Biochemist: The target is a DUF559 domain-containing protein from Gammaproteobacteria, possibly just one domain of it. Its sequence is: MTKIYNQKRTKSLRSQLRANMTDPERRLWRYLRKNQLGVKVRRQFGIGRYIVDFYCPAKRLVIEVDGDSHYTEEGMAYDQVRDQYMASLGICVMRFTNQQVMQEMEGVVDVIAAELKK

Our starting design is an 80-residue minibinder: SEEMRAILELLQLIHEDYETDPDVTAQGVARVLRIIAEDLEQYDPRLARKLRAVADAFERGEDDASARFRAFLEEFDAAQ

Co-folded model of the target and the binder:
Amino acid sequence: MTKIYNQKRTKSLRSQLRANMTDPERRLWRYLRKNQLGVKVRRQFGIGRYIVDFYCPAKRLVIEVDGDSHYTEEGMAYDQVRDQYMASLGICVMRFTNQQVMQEMEGVVDVIAAELKK
Amino acid sequence: SEEMRAILELLQLIHEDYETDPDVTAQGVARVLRIIAEDLEQYDPRLARKLRAVADAFERGEDDASARFRAFLEEFDAAQ
């Protein structure tokens, strides 16, 4: 109808609401989404100044899939500061490597499910 | 105006998307709200400023970001 918000622009803006995920994140999300593990999990959630891969509000649990950059000296220092901040808020952080998610998904899901049942 | 009503309807859809679609992210909402705030500026700079504050809440991951968005929508609607 209007020039500002025709159907094409509306669809484009609503599509931008969704972030693209890496392959490991997309594979893990298939097991976390739609309350499959008994609790709601959100993607790309903001906590303070940080954006986390997955967050379960009911359990105050962050789940992250770490790429190779986390194993550099700078990445490890960043993770330490981030972890201290999360701990100050009572938030637990679970981390998995891309390789664990891509090659050991069953174990990853089992560990996550056990944590969410506590 | 017709333009203001269209902006409100789009913002209402975005709020519903965030509440119902697990693929919608807080960062995505923040980004889109800032784009819409730029459009809104020419019609109502005060509402545009408030919409950017809502976008900031989503970007920072504030627990009440969605509730602030709802309150903003109620204010916007009442101004029409």

Which part of the target matters?

Structural biologist: The site spans an arginine-rich helical stretch around Leu13 and Leu17, a patch near Trp29, and loops and strands around Gln44. All structures and binding outcomes here are computed, not measured. The starting design is our first reference, and it has no reliable pose.

Biochemist: So Glu2, in the binder's first helix, has no known partner. Would E2H be a step backward?

Structural biologist: No, the prediction is more like standing still. The pose remains uncertain.

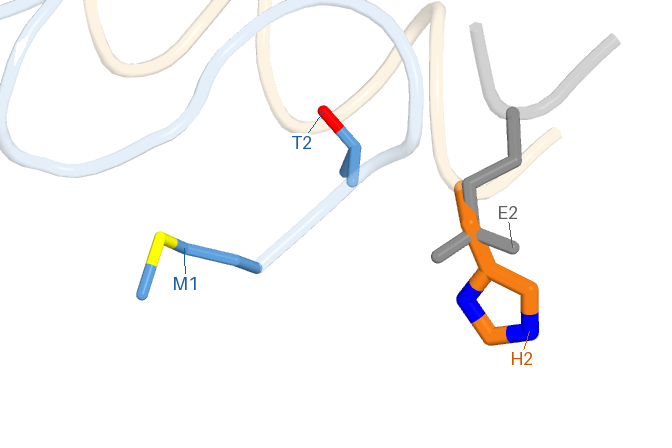
E2H near target Met1 and Thr2, with the old side chain gray, the new one orange and target residues blue. In every panel, a dashed line is a polar contact in that particular model; the discussion ignores those that don't recur across predictions.

Biochemist: Ile36, in the second helix, has no defined contacts either. How would I36Y change the interaction?

Structural biologist: It is predicted to weaken it. With no trustworthy pose, I can't say why.

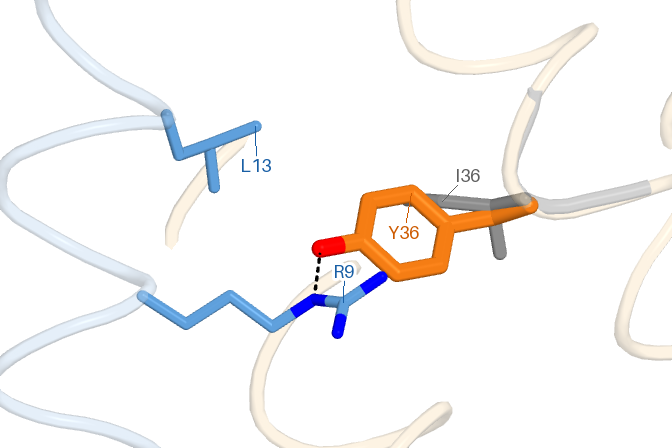
I36Y with target Arg9 and Leu13, the old binder laid onto the new pose.

Biochemist: Evaluate R31E, a charge reversal in that same unplaced helix.

Structural biologist: It probably matches the reference in predicted binding. Glu31 only grazes target Gln16.

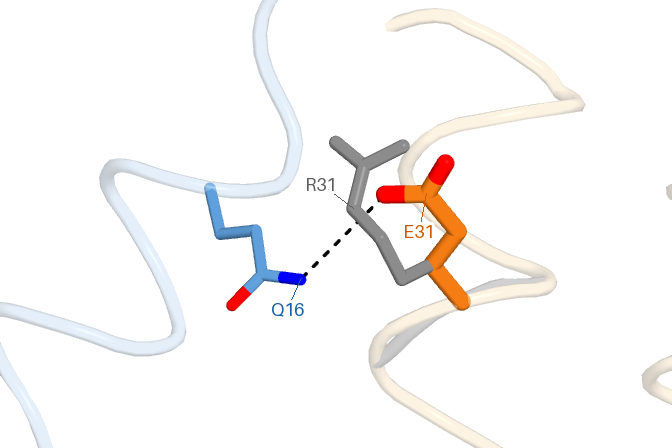
R31E with target Gln16, the old binder laid onto the new pose.

Biochemist: Binder Pro22 sits in a loop, also without assigned contacts. Is P22D likely to strengthen binding?

Structural biologist: Yes, it is predicted to, and it becomes the reference. A pose emerges, with Asp22 against target Trp29, hydrogen-bonded to the Lys34 backbone and salt-bridged to Lys40. A short acidic side chain plausibly suits this basic patch.

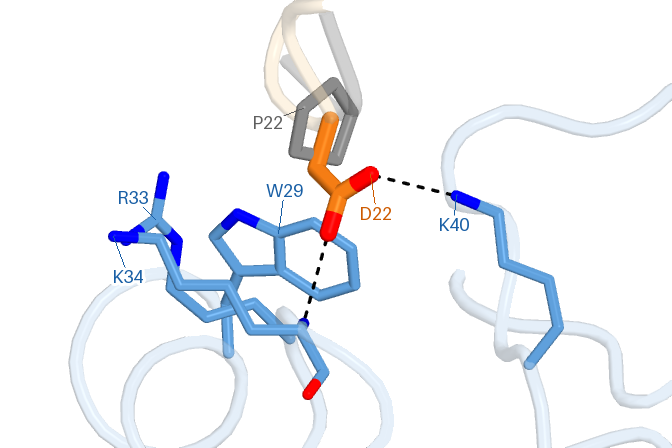
P22D with target Trp29, Arg33, Lys34 and Lys40.

Biochemist: In the second helix, Val32 rests on target Leu13, Gln16 and Leu17, while Asp39 bonds to target Tyr5 and Arg9. Would V32K+D39E be a step backward?

Structural biologist: Yes, predicted binding worsens sharply, and the pose becomes unreliable. A charge among leucines could be costly, as could lengthening the acid; I can't separate them.

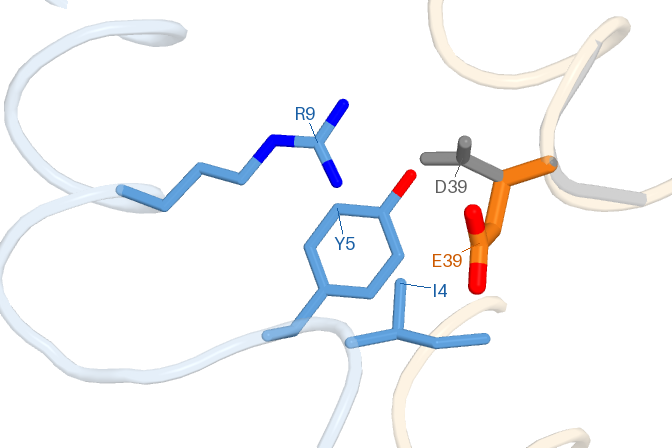
D39E with target Ile4, Tyr5 and Arg9, the variant laid onto the earlier pose.

Biochemist: Glu3, in the first helix, leans on target Thr2. How would E3A change the interaction?

Structural biologist: The model suggests it wouldn't. Ala3 has no lasting contact, and binder Tyr43 leaves target Ile4, so both contacts seem peripheral.

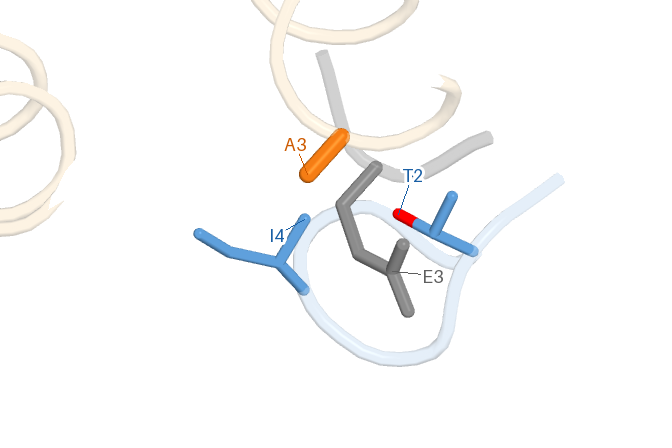
E3A with target Thr2 and Ile4.

Biochemist: Loop residue Thr25 makes a backbone hydrogen bond with target Leu17 and touches Arg43 and Gln44. How does T25S compare?

Structural biologist: It is predicted to outperform the reference, and replaces it. Ser25 keeps the backbone bond and the Arg43 contact but leaves Gln44. Perhaps dropping the methyl eases a tight fit, though the contacts don't establish that.

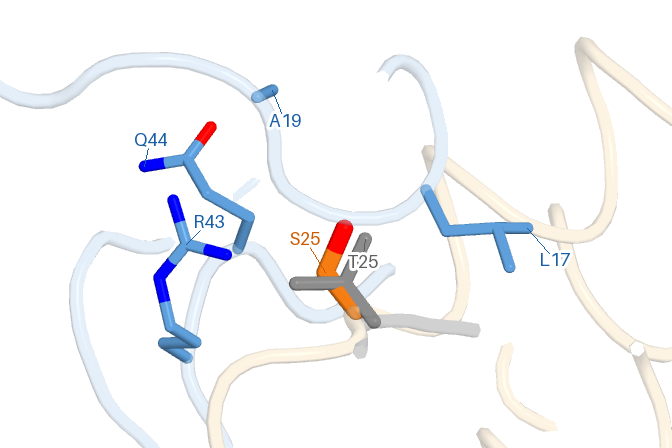
T25S with target Leu17, Ala19, Arg43 and Gln44.

Biochemist: Nearby, Asp23 touches target Arg18, hydrogen-bonds to Trp29 and, through the backbone, to Arg43, and salt-bridges to Arg33. Is D23E likely to strengthen binding?

Structural biologist: No, it is expected to weaken it. Glu23 keeps Arg18 and Arg43 but loses Trp29 and Arg33. The extra methylene probably misplaces the carboxylate.

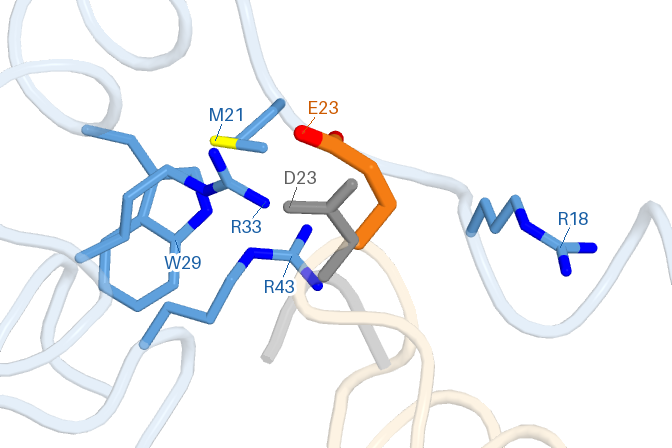
D23E with target Arg18, Trp29, Arg33 and Arg43.

Biochemist: Asp21 pairs with target Arg18, and Gly61, in another loop, skims target Phe45 and Gly46. Would D21Q+G61S be a step backward?

Structural biologist: Yes, a large one in the prediction, leaving no dependable pose. Losing the salt bridge could explain it, but so could losing glycine's flexibility.

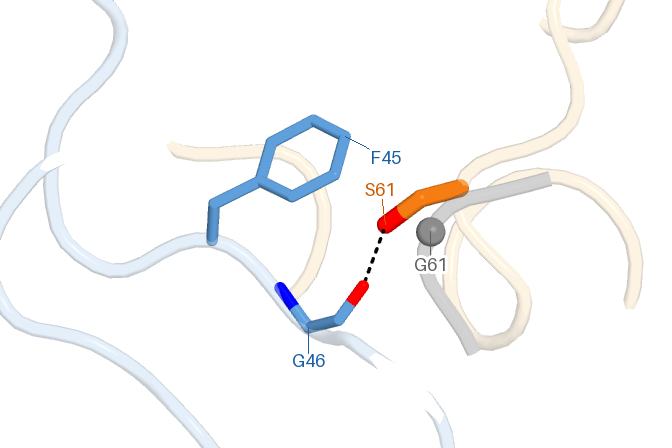
G61S with target Phe45 and Gly46.

Biochemist: Binder Glu2 makes no persistent contact in this pose. How would E2D change the interaction?

Structural biologist: Computed binding hardly moves. Asp2 just brushes target Thr2. As with histidine, this position seems to matter little.

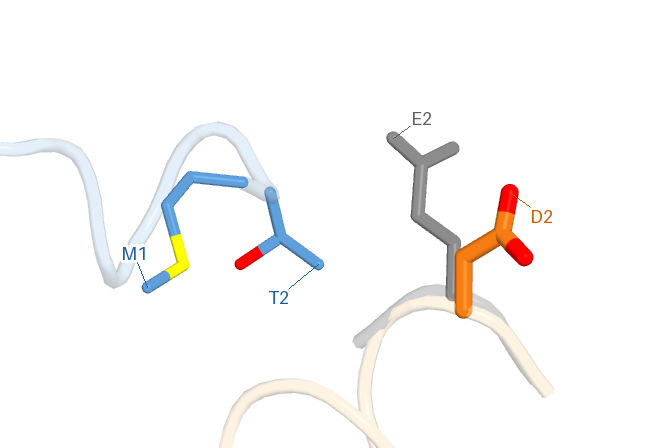
E2D with target Met1 and Thr2.

Biochemist: Asp22 still engages target Trp29, Lys34 and Lys40. Evaluate D22L.

Structural biologist: It is predicted to fall far below the reference, with no clear pose. Leucine, like the original proline, lacks the polar side chain this patch seems to need.

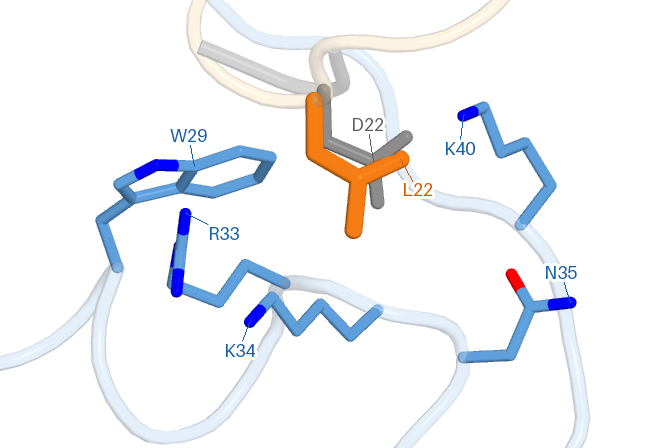
D22L with target Trp29, Arg33, Lys34 and Lys40, the variant laid onto the earlier pose.

Biochemist: Ile35, in the second helix, lies against target Leu13. Is I35K likely to strengthen binding?

Structural biologist: No, it is predicted to be neutral, so we keep isoleucine. Lys35 still touches Leu13 and adds a hydrogen bond to target Gln16. Its long hydrocarbon stem may stand in for isoleucine.

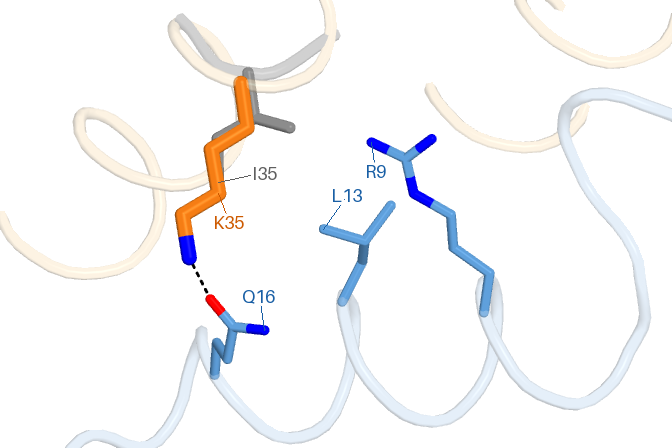
I35K with target Arg9, Leu13 and Gln16.

Biochemist: In the loop, Asp22 holds target Trp29, Lys34 and Lys40, and Ser25 holds Leu17 and Arg43. Would D22A+S25D be a step backward?

Structural biologist: Yes, modelled binding drops steeply and the pose is no longer credible. That fits a need for Asp22, although Asp25 may also be harmful.

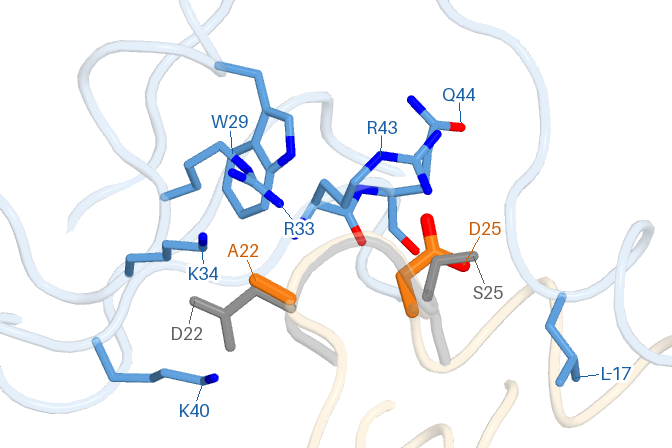
D22A+S25D with target Leu17, Trp29, Lys34, Lys40 and Arg43, the variant laid onto the earlier pose.

Biochemist: In the first helix, Leu10 contacts target Tyr5 and Arg14, while Asp17 salt-bridges to target Arg14 and Arg18 and touches Leu17. How would L10I+D17Q change the interaction?

Structural biologist: It would weaken it greatly, by prediction. Ile10 retains only Tyr5, and Gln17 only a hydrogen bond to Arg18. Binder Leu13 also leaves target Arg14, and binder Val29 leaves target Leu17. I suspect the lost charge, but either mutation could contribute.

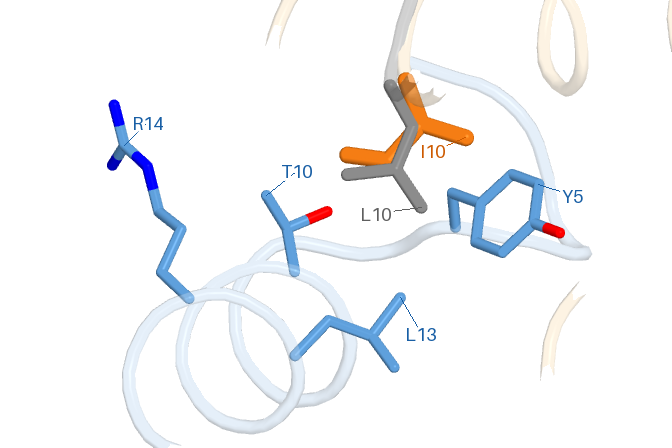
L10I with target Tyr5, Thr10, Leu13 and Arg14.

Biochemist: Binder Leu13 sits against target Arg14, and Arg60, in the third helix, grazes target Gly46, Ile47 and Gly48. Evaluate L13A+R60E.

Structural biologist: It is expected to underperform the reference. Ala13 still reaches Arg14, and Glu60 brushes only Gly46. Alanine may cover the arginine less well, but the charge reversal could matter too.

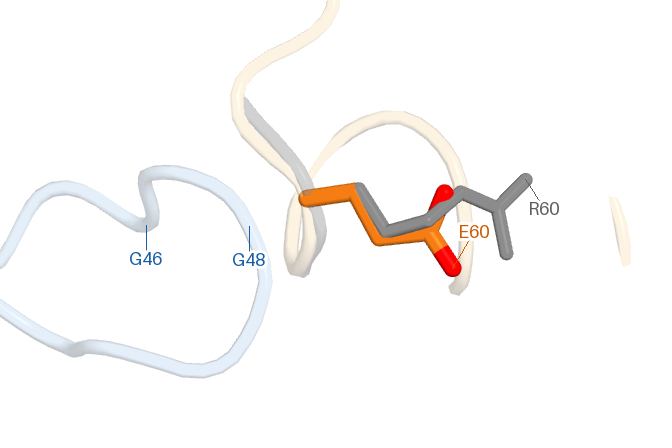
R60E with target Gly46 and Gly48.

Biochemist: Back to binder Asp17, paired with target Arg14 and Arg18. Is D17W likely to strengthen binding?

Structural biologist: No, predicted binding is far weaker, with no convincing pose. Tryptophan is bulky and, like glutamine, uncharged, which suggests those arginines favor an acid.

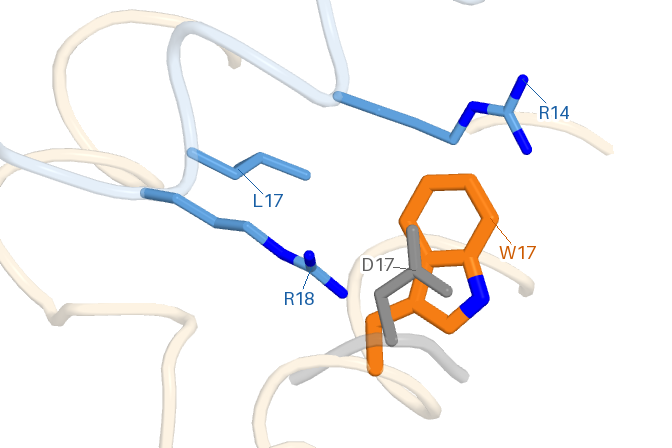
D17W with target Arg14, Leu17 and Arg18.

Biochemist: Tyr18, in the first helix, rests on and hydrogen-bonds to target Arg42. Val29, in the second, touches target Leu17. Would Y18E+V29M be a step backward?

Structural biologist: Yes, a big one, the model says. Met29 keeps Leu17, but Glu18 finds no stable partner, so an acid near an arginine doesn't guarantee a salt bridge. Either mutation could be responsible.

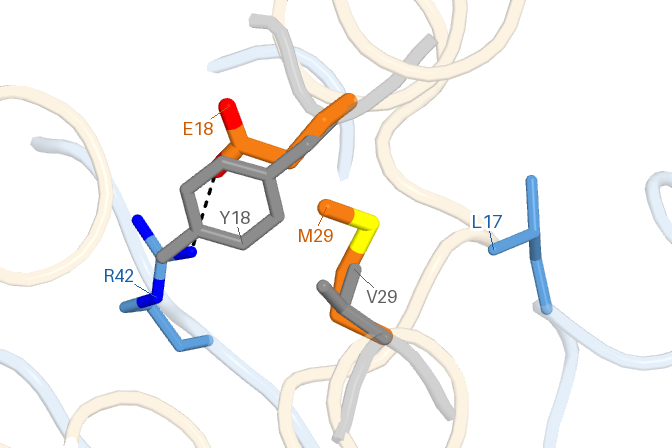
Y18E+V29M with target Leu17 and Arg42.

Biochemist: Early in the second helix, Gln27 contacts target Gln44 and Ile51, and Gly28 lightly touches target Gln16 and Leu17. How would Q27Y+G28N change the interaction?

Structural biologist: It is predicted to strengthen it, giving a new reference. Tyr27 keeps both contacts and adds a backbone hydrogen bond with Gln44. Asn28 bonds to Gln44 and the backbone of Gln16 and Leu17, and binder Ser25 now bonds to Gln44 too. This network apparently outweighs Asp22 losing target Lys40 and Val29 losing target Leu17.

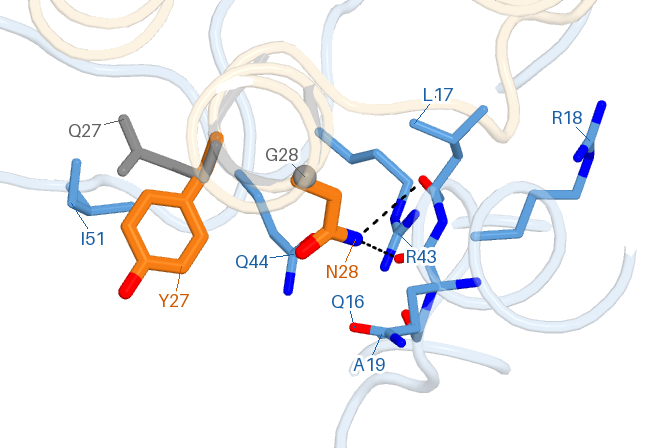
Q27Y+G28N with target Gln16, Leu17, Gln44 and Ile51.

Biochemist: Tyr27 now lies against target Gln44 and Ile51, with that backbone bond. Evaluate Y27A.

Structural biologist: It falls far short of the reference in the prediction. Ala27 keeps those contacts, and the Asp22 and Val29 contacts just lost return. But Ser25 and Asn28 lose their bonds to Gln44, and binder Glu3 leaves target Thr2. The ring probably adds buried surface and steadies the network.

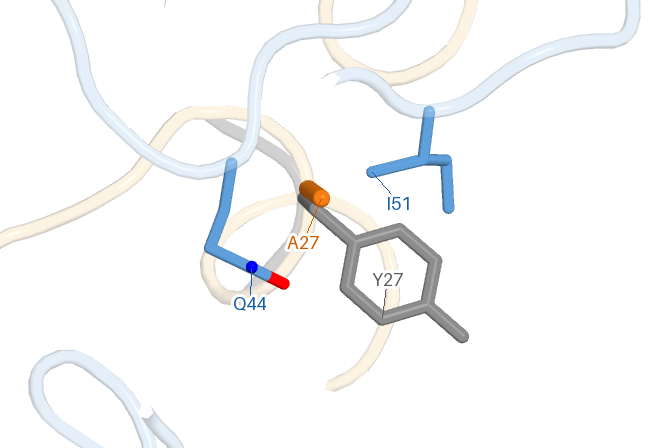
Y27A with target Gln44 and Ile51.

Biochemist: Which design comes out best overall?

Structural biologist: The one carrying P22D+T25S+Q27Y+G28N, with a confidently modelled interface and far better predicted binding than the start: SEEMRAILELLQLIHEDYETDDDVSAYNVARVLRIIAEDLEQYDPRLARKLRAVADAFERGEDDASARFRAFLEEFDAAQ

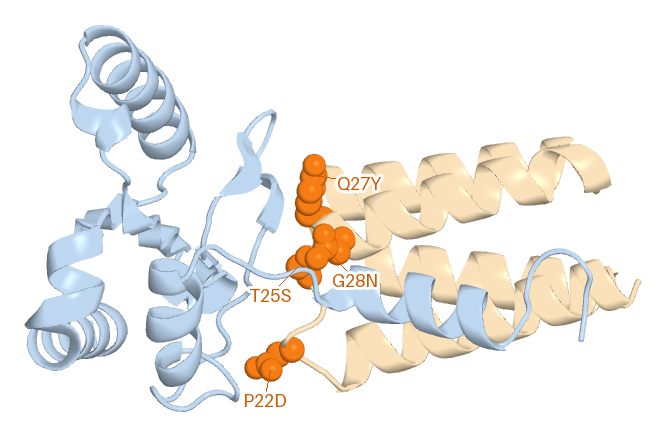
The final complex, target pale blue and binder pale orange, with side chains that differ from the start as orange spheres.

Biochemist: What does this target want from a binder?

Structural biologist: The predictions favor precisely placed aspartates: binder Asp17 facing target Arg14 and Arg18, Asp22 at Trp29 and the Lys34 backbone, and Asp23 at Trp29 and Arg33. Around target Gln44, they favor a small serine at binder position 25 and tyrosine at 27, accompanied by Asn28, which is never tried alone.

Binder Leu10, Leu13 and Val32 supply hydrophobic contact along the target's helix, and Asp21 and Asp39 pair with target Arg18 and Arg9, though these are only mutated alongside other positions. Binder positions 2, 3 and 35 look tolerant. Avoid removing the charge at 17 or 22, lengthening Asp23, or trimming Tyr27 to alanine.